The binder covered a strongly basic surface of a DUF488 domain-containing protein from Bacteroidota, where a loop rich in arginine and glycine lay among helices bearing further arginines and lysines. All structures and outcomes described here were predicted by a model, and none was measured.

Target sequence: MLMEFFTIGVYNSTEQEYFKKLTENNIDTFCDIRQRRGVRGAKYAFVNSTRLQEKLKELDIQYGHVIELAPTTDIRDLQKEADAQQGELKRDRNKLGKVFTIAYMDRILSNFDFDSFINKLNEVGANRVVLFCVEEKPEACHRSIVTDKLEKLGYKITHL

Starting binder, a 64-residue minibinder: MKIIFNPNYVIFEKDGKTEYFEDSFKDIADTIDFLKEIREELEESEDMTDEDIDEYISVLKKLQ

This is the structural model for those sequences.
Amino acid sequence: MLMEFFTIGVYNSTEQEYFKKLTENNIDTFCDIRQRRGVRGAKYAFVNSTRLQEKLKELDIQYGHVIELAPTTDIRDLQKEADAQQGELKRDRNKLGKVFTIAYMDRILSNFDFDSFINKLNEVGANRVVLFCVEEKPEACHRSIVTDKLEKLGYKITHL
Amino acid sequence: MKIIFNPNYVIFEKDGKTEYFEDSFKDIADTIDFLKEIREELEESEDMTDEDIDEYISVLKKLQ
């Protein structure tokens, strides 16, 4: 069986809808690719690190924080500087910023060992792997850049 | 305002209102960075405004 990859966001989802997507698609492994694993306010608190991990364990879904795929503070700062010159904020964009995308590809993906990542997933029996960050749409999140690379490596991608 | 700081969470308490944030917090500077990021990630809500977050950041800066 060839491993499949999925993506999931949380904004504009209820707690019930979010976890139902995972179970209905038989997700067995959850890769959290966020730099910061806490969210603002009560509405999405179910994806705060501790609560999320407890729920995934209840659902028999393996959890990993793949910090190596997360953006870094310096990458985020570069995009903030570019946004400030145009009077924009991150939440005002419906797509990834160009500065962010270039820096993420150059600094994170260029140094990421996809073979090692796949081997570690195989070692824990991962077959249906979801990549998570908070943005509603994949094109607004670095998860889409990761899955574009995985697709070029021959893996099936499904955005939930 | 009272602050309870732990490597895995920070709590802000004022006038009976409690705000709880989870992450991996190395130090006060890292916690400030976290608050700046979540301020930009999602629009204001009735239970947590940009002004609330700015106050939390201000209090943390005084502890540095």
């Amino acid at each position: 069986m060839l491993m499949e990859f999925f993506t999931i966001g949380v904004y504009n989802s209820t707690e019930q809808e979010y976890f139902k997507k995972l179970t209905e698609n038989n997700i067995d492994t959850f890769c959290d690719i966020r730099q910061r694993r806490g969210v603002r306010g009560a509405k999405y608190a179910f994806v705060n690190s501790t609560r999320l991990q407890e729920k995934l364990k209840e659902l028999d879904i393996q959890y990993g924080h793949v910090i190596e795929l997360a953006p870094t503070t310096d990458i985020r700062d570069l995009q903030k500087e570019a946004d400030a010159q145009q009077g924009e904020l991150k939440r005002d964009r419906n797509k990834l910023g160009k500065v962010f995308t270039i820096a993420y590809m150059d600094r994170i993906l260029s140094n990421f060992d996809f073979d090692s990542f796949i081997n570690k997933l195989n070692e824990v029996g991962a077959n249906r792997v979801v990549l998570f960050c908070v943005e509603e749409k994949p094109e607004a999140c670095h998860r889409s850049i990761v899955t574009d690379k995985l697709e070029k490596l021959g893996y099936k991608i499904t955005h939930l | 305002m009272k602050i309870i700081f732990n490597p895995n969470y920070v709590i802000f308490e004022k006038d009976g209102k409690t705000e709880y944030f989870e992450d991996s917090f190395k130090d006060i500077a890292d916690t400030i960075d976290f608050l700046k990021e979540i301020r930009e990630e999602l629009e204001e809500s009735e239970d947590m405004t940009d002004e609330d977050i700015d106050e939390y950041i201000s209090v943390l800066k005084k502890l540095q």

The target's loop ran from Q35 to A42, with S49, T50, R76, K80, K90 and R91 in the surrounding helices. Each step edited the current lead, initially the starting binder, and only improvements were carried forward.

## Step 1: E22D

With E22D, predicted target engagement was comparable to that of the current lead. On the binder's third strand, E22 had hydrogen-bonded to the backbone of target S49 and T50 and to the T50 side chain. The shorter aspartate lost the S49 bond but kept those to T50, which apparently sufficed. E22 stayed.

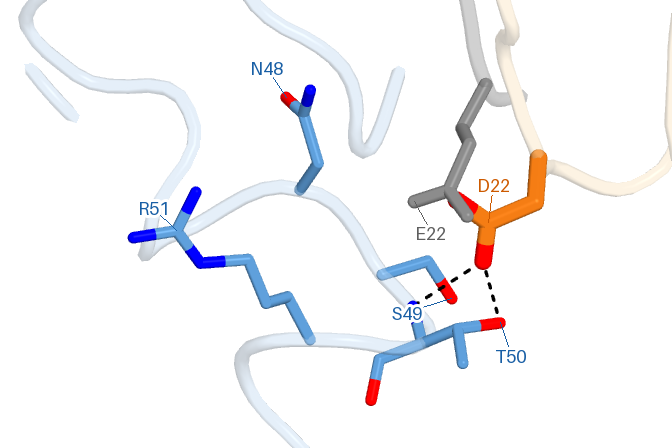
E22D beside target N48, S49, T50 and R51, with the old side chain gray, the new one orange and target residues blue. Dashes in these pictures mark polar contacts in a single prediction; only those that persist from model to model count as bonds in the text.

## Step 2: D50A

D50A was a probable impairment to binding, and a large one. In the binder's second helix, D50 had formed salt bridges with target R40 and R91. Alanine offered these arginines no countercharge, which may explain why the variant could not be placed reliably on the target.

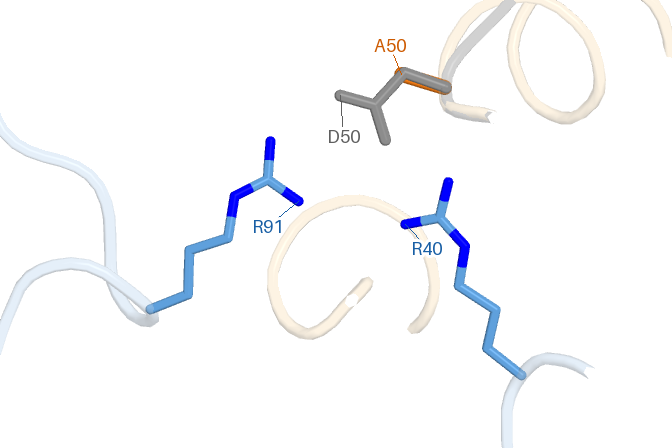
D50A laid onto the earlier design's pose, with target R40 and R91.

## Step 3: D50A and I53R

Should D50A and I53R be made together, recognition was expected to deteriorate sharply. Besides removing the salt bridges of binder D50, the pair put a positive charge where binder I53 had rested against target R40. No dependable pose emerged, but alanine alone had done as much, leaving the arginine's share unknown.

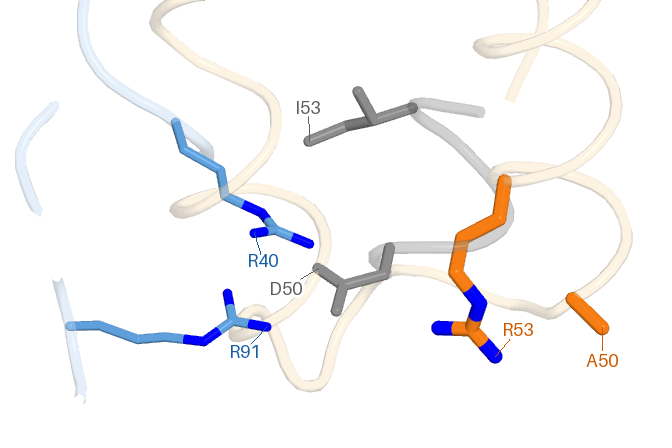
D50A and I53R superimposed on the earlier design's pose, with target R40 and R91.

## Step 4: E43S and M48V

Our calculations indicated that E43S with M48V favored complex formation. In the loop between the binder's helices, E43 had only grazed target R40 and R91, whereas serine settled against R40. Valine gave up methionine's packing on that arginine but kept the backbone hydrogen bond, and binder E41 gained a bond to the target R40 backbone. Smaller side chains may have let the loop fit better, although neither edit could be credited alone. Both entered the current lead.

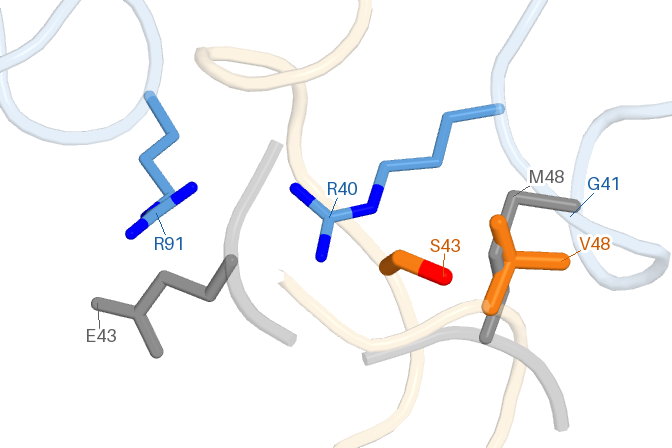
E43S and M48V near target R40, G41 and R91.

## Step 5: E40W

In this model, E40W appeared to leave the binder no better or worse at binding. In the first helix, binder E40 had lain against target K80, L89 and K90, close to the like charge of D83. Tryptophan contacted target Q79, K80 and K90 and hydrogen-bonded to D83, but a backbone bond to R91 disappeared. Gains and losses plausibly cancelled, and the edit was set aside.

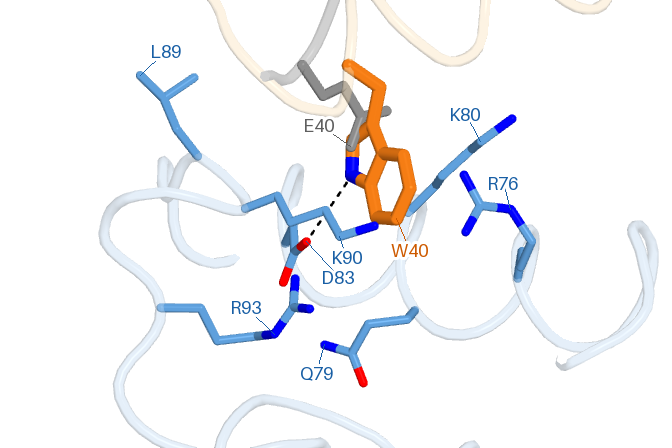
E40W among target Q79, K80, D83, L89 and K90.

## Step 6: E22K

E22K greatly reduced predicted engagement relative to the current lead. The binder's glutamate had hydrogen-bonded to target S49 and T50 at the start of a helix, where exposed backbone amides generally welcome an anion. Lysine reversed the charge and could not accept such bonds, a likely reason why no reliable complex formed.

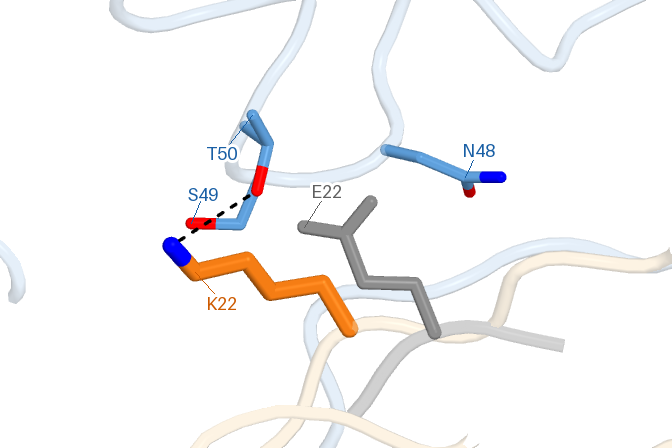
E22K beside target N48, S49 and T50.

## Step 7: E41Y and E44R

E41Y with E44R amounted to a probable impairment of modelled binding. Binder E41 had touched target Y11, V39 and R40 and paired with K90, while binder E44, in the loop, had paired with target K43. The variant's placement was uncertain. Losing acids that faced lysines was a reasonable explanation, but the edits' effects could not be separated.

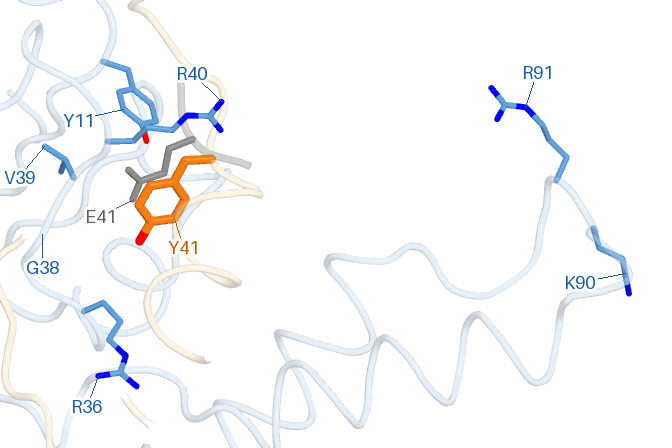
E41Y with target Y11, V39, R40, K90 and R91.

## Step 8: E22N and E41V

Were E22N and E41V combined, recognition was predicted to deteriorate. Asparagine preserved the hydrogen bonds to target S49 and T50, though without a charge. Valine still touched target Y11 but lost the salt bridge to K90 and the packing on V39 and R40. The contacts changed more at binder position 41, yet either edit could have been responsible.

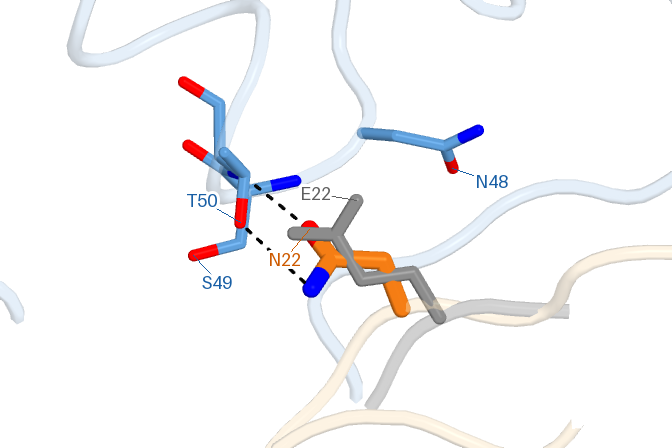
E22N next to target N48, S49 and T50.

## Step 9: D50Y

Our calculations indicated that D50Y strongly disfavored complex formation. A bulky, neutral ring replaced the carboxylate that had bridged target R40 and R91, and no trustworthy pose remained. Aromatic rings can stack on arginine, but here tyrosine seemed no more able than alanine to stand in for the charge.

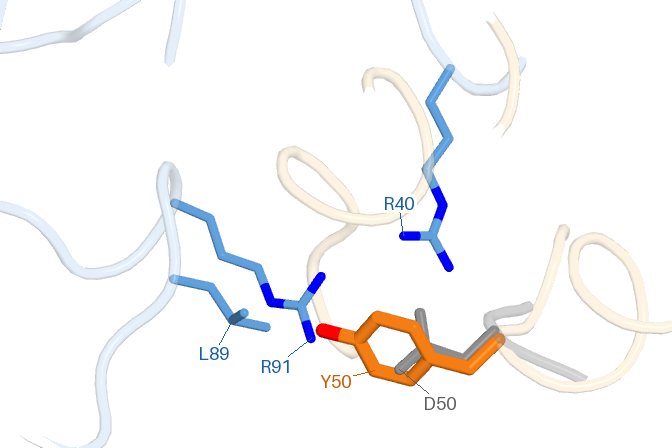
D50Y overlaid on the earlier design's pose, with target R40, L89 and R91.

## Step 10: E22I

In this model, E22I appeared to make the binder worse at binding. Isoleucine had no polar group to take over glutamate's hydrogen bonds with target S49 and T50, and the binding geometry was unresolved. Alongside the aspartate and lysine results, this suggested a need for a hydrogen-bond acceptor.

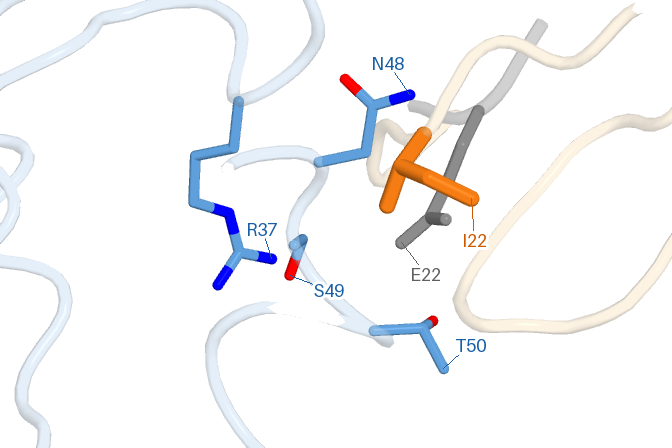
E22I near target R37, N48, S49 and T50.

## Step 11: E37Y

E37Y improved predicted engagement over the current lead. In the binder's first helix, E37 had formed salt bridges with target R76, K80 and K90. Tyrosine instead lay against target Q35, R36 and R76 and hydrogen-bonded to the R36 backbone, while binder F21 gained contact with target R40. Fitting a broad ring against the target's loop apparently outweighed the lost ion pairs. The edit was kept.

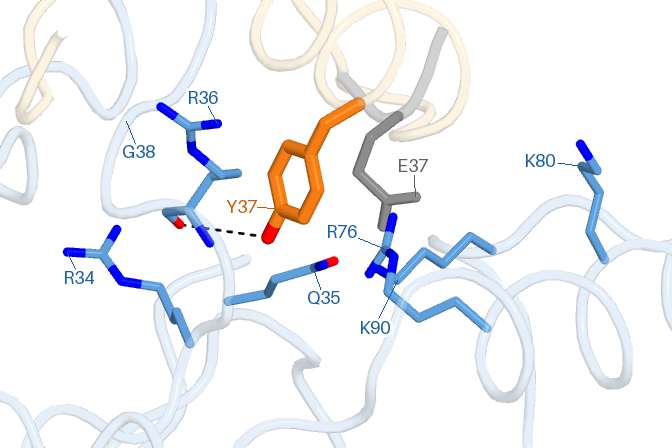
E37Y among target Q35, R36, R76, K80 and K90.

## Step 12: I38W

Should I38W be made, recognition was expected to deteriorate severely. Binder I38, in the first helix, had nestled against target V39 and R40, its backbone hydrogen-bonded to R40. The variant found no convincing placement, perhaps because an indole was too large for so close an approach.

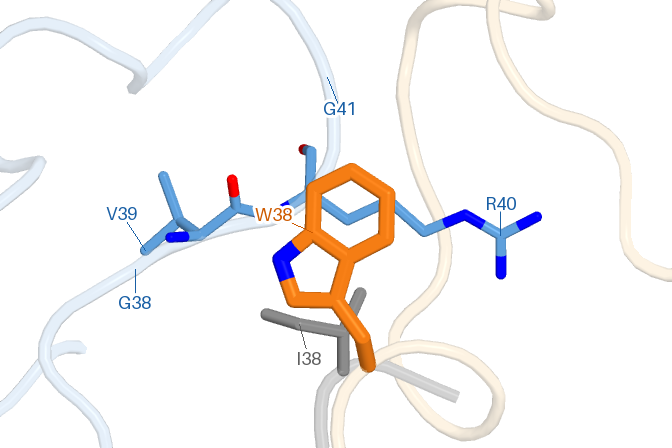
I38W against target G38, V39, R40 and G41.

## Step 13: F34Y

Our calculations indicated that F34Y disfavored complex formation. On the binder's first helix, F34 had covered target R36 and G38, whereas tyrosine retained only R36. Glycine allows a ring to come close to the main chain, and the added hydroxyl may have spoiled that fit.

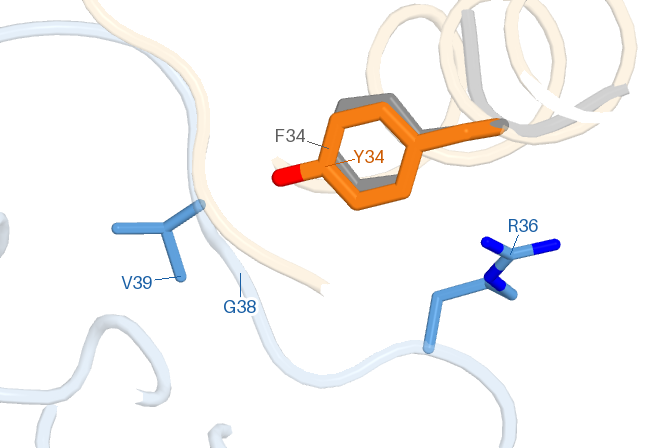
F34Y beside target R36, G38 and V39.

## Step 14: E40D

In this model, E40D appeared to leave the binder better at binding. In the current lead, binder E40 had paired with target K80 but also approached the acidic D77. Aspartate kept the salt bridge without that close approach, and binder E41 gained its own bridge to target K80. The shorter acid plausibly eased repulsion while retaining an attraction that tryptophan could not offer. The edit was carried forward.

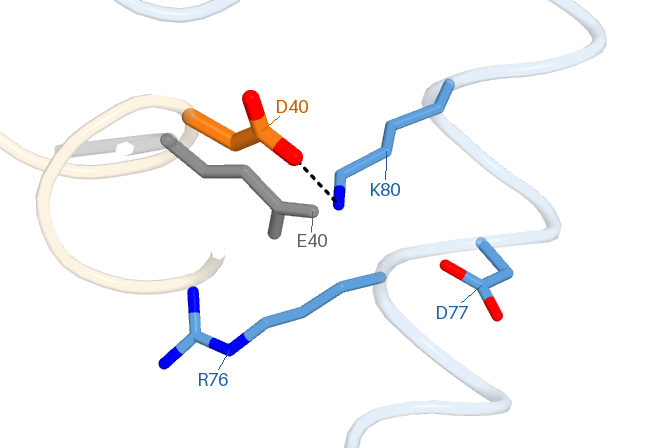
E40D with target R76, D77 and K80.

## Step 15: I53Q

With I53Q, predicted engagement fell far below that of the current lead. Binder I53, in the second helix, had by now only brushed target R40, and glutamine made fuller contact. Elsewhere, binder F21 lost its packing on target R40, and binder Y37 on target Q35, while some polar contacts appeared. These mixed changes did not readily explain so large a decline.

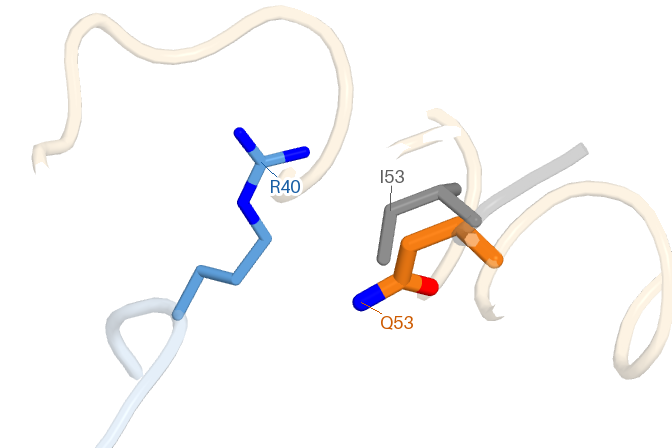
I53Q beside target R40.

## Step 16: F25I

F25I was a probable impairment, with a large drop in computed binding. Old and new side chains alike, in the loop after the binder's third strand, scarcely reached target R36, so direct contact offered no explanation. The ring may have supported the binder's own structure. Farther away, binder E41 lost its contacts with target R76 and K80.

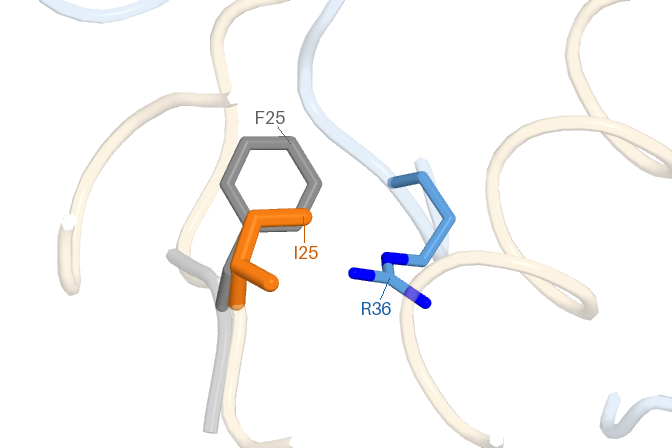
F25I near target R36.

## Step 17: R39D

Were R39D made, recognition was predicted to deteriorate greatly. Binder R39, in the first helix, had hydrogen-bonded through its backbone to target R40 and R91. Aspartate formed a salt bridge with target R40, but those bonds vanished, as did the backbone bond from binder L42 to target R40. A new ion pair seemingly could not repay a disturbed main-chain network.

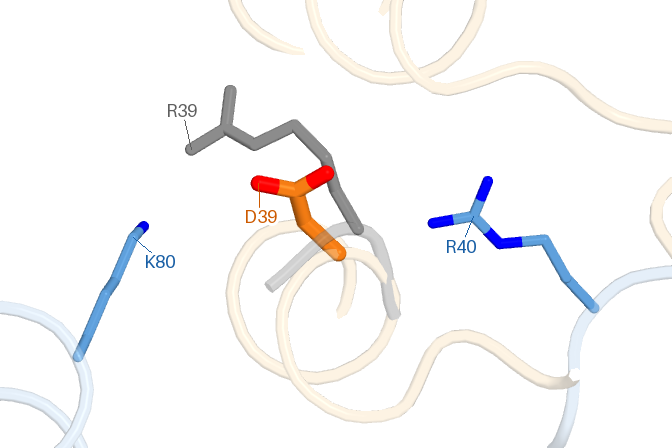
R39D with target R40 and K80.

## Step 18: F34I

Our calculations indicated that F34I heavily disfavored complex formation. Like tyrosine, isoleucine kept contact with target R36 and lost G38. Binder D23 and S24 also lost their polar links to target R36. Both replacements suggested that phenylalanine's flat, unsubstituted ring best matched this stretch of the target's loop.

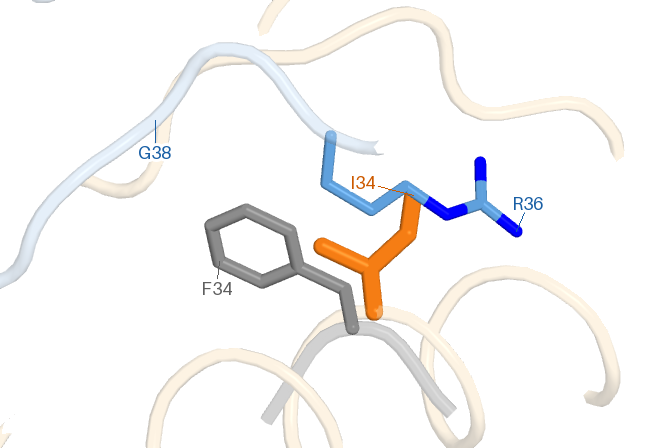
F34I against target R36 and G38.

## Step 19: D50P

In this model, D50P appeared to leave the binder far worse at binding. Proline touched target R40 but could not replace the salt bridges to R40 and R91. It may also have constrained the binder's helix, but the missing carboxylate, common to alanine, tyrosine and proline, was the simpler explanation.

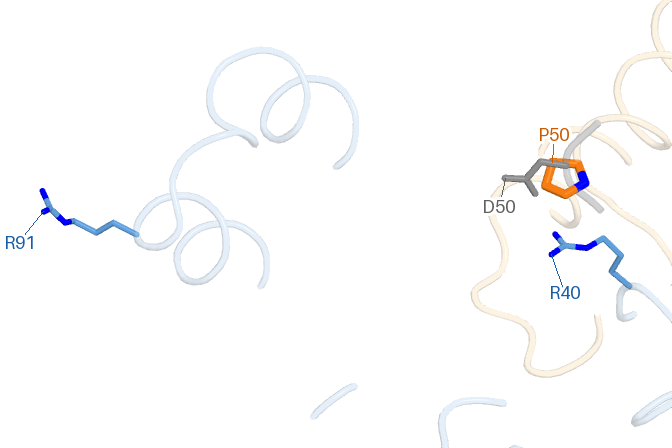
D50P beside target R40 and R91.

## The resulting interface

The best design overall carried E37Y, E40D, E43S and M48V. It was predicted to bind far better than the starting binder, through a confidently modelled interface.

Final sequence: MKIIFNPNYVIFEKDGKTEYFEDSFKDIADTIDFLKYIRDELSESEDVTDEDIDEYISVLKKLQ

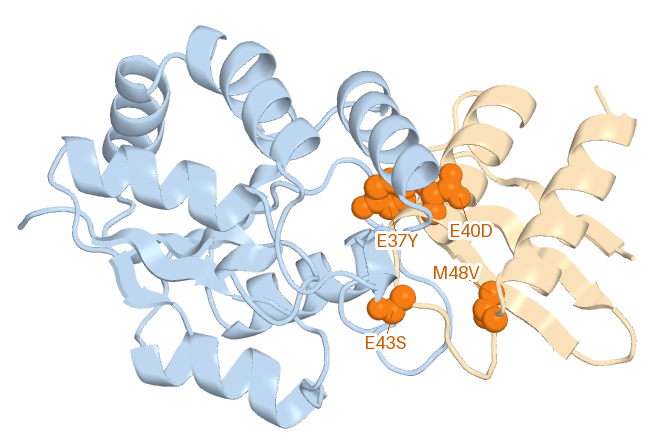
The whole final complex, with the target pale blue, the binder pale orange and side chains that differ from the start as orange spheres.

The predictions favored a binder that gripped target R36 and R40 while placing acids at particular sites around them. These were aspartate at binder position 50 for target R40 and R91, glutamate or aspartate at 22 for the helix end at target T50, and a short acid at 40 for target K80. Glutamate at binder position 41 and the smaller S43 and V48 were also favored, though only on the evidence of paired edits. Against the target's loop, shape seemed to govern, with binder F34, Y37 and I38 preferred.

The calculations argued against removing the binder's charge at position 50, placing a basic or nonpolar residue at 22, enlarging 38 or altering the ring at 34. They also favored retaining binder F25 and I53 despite their slight contact, and binder R39 despite its positive charge. Even on this basic surface, an acid was predicted to help only where it fitted the surrounding packing and backbone hydrogen bonds.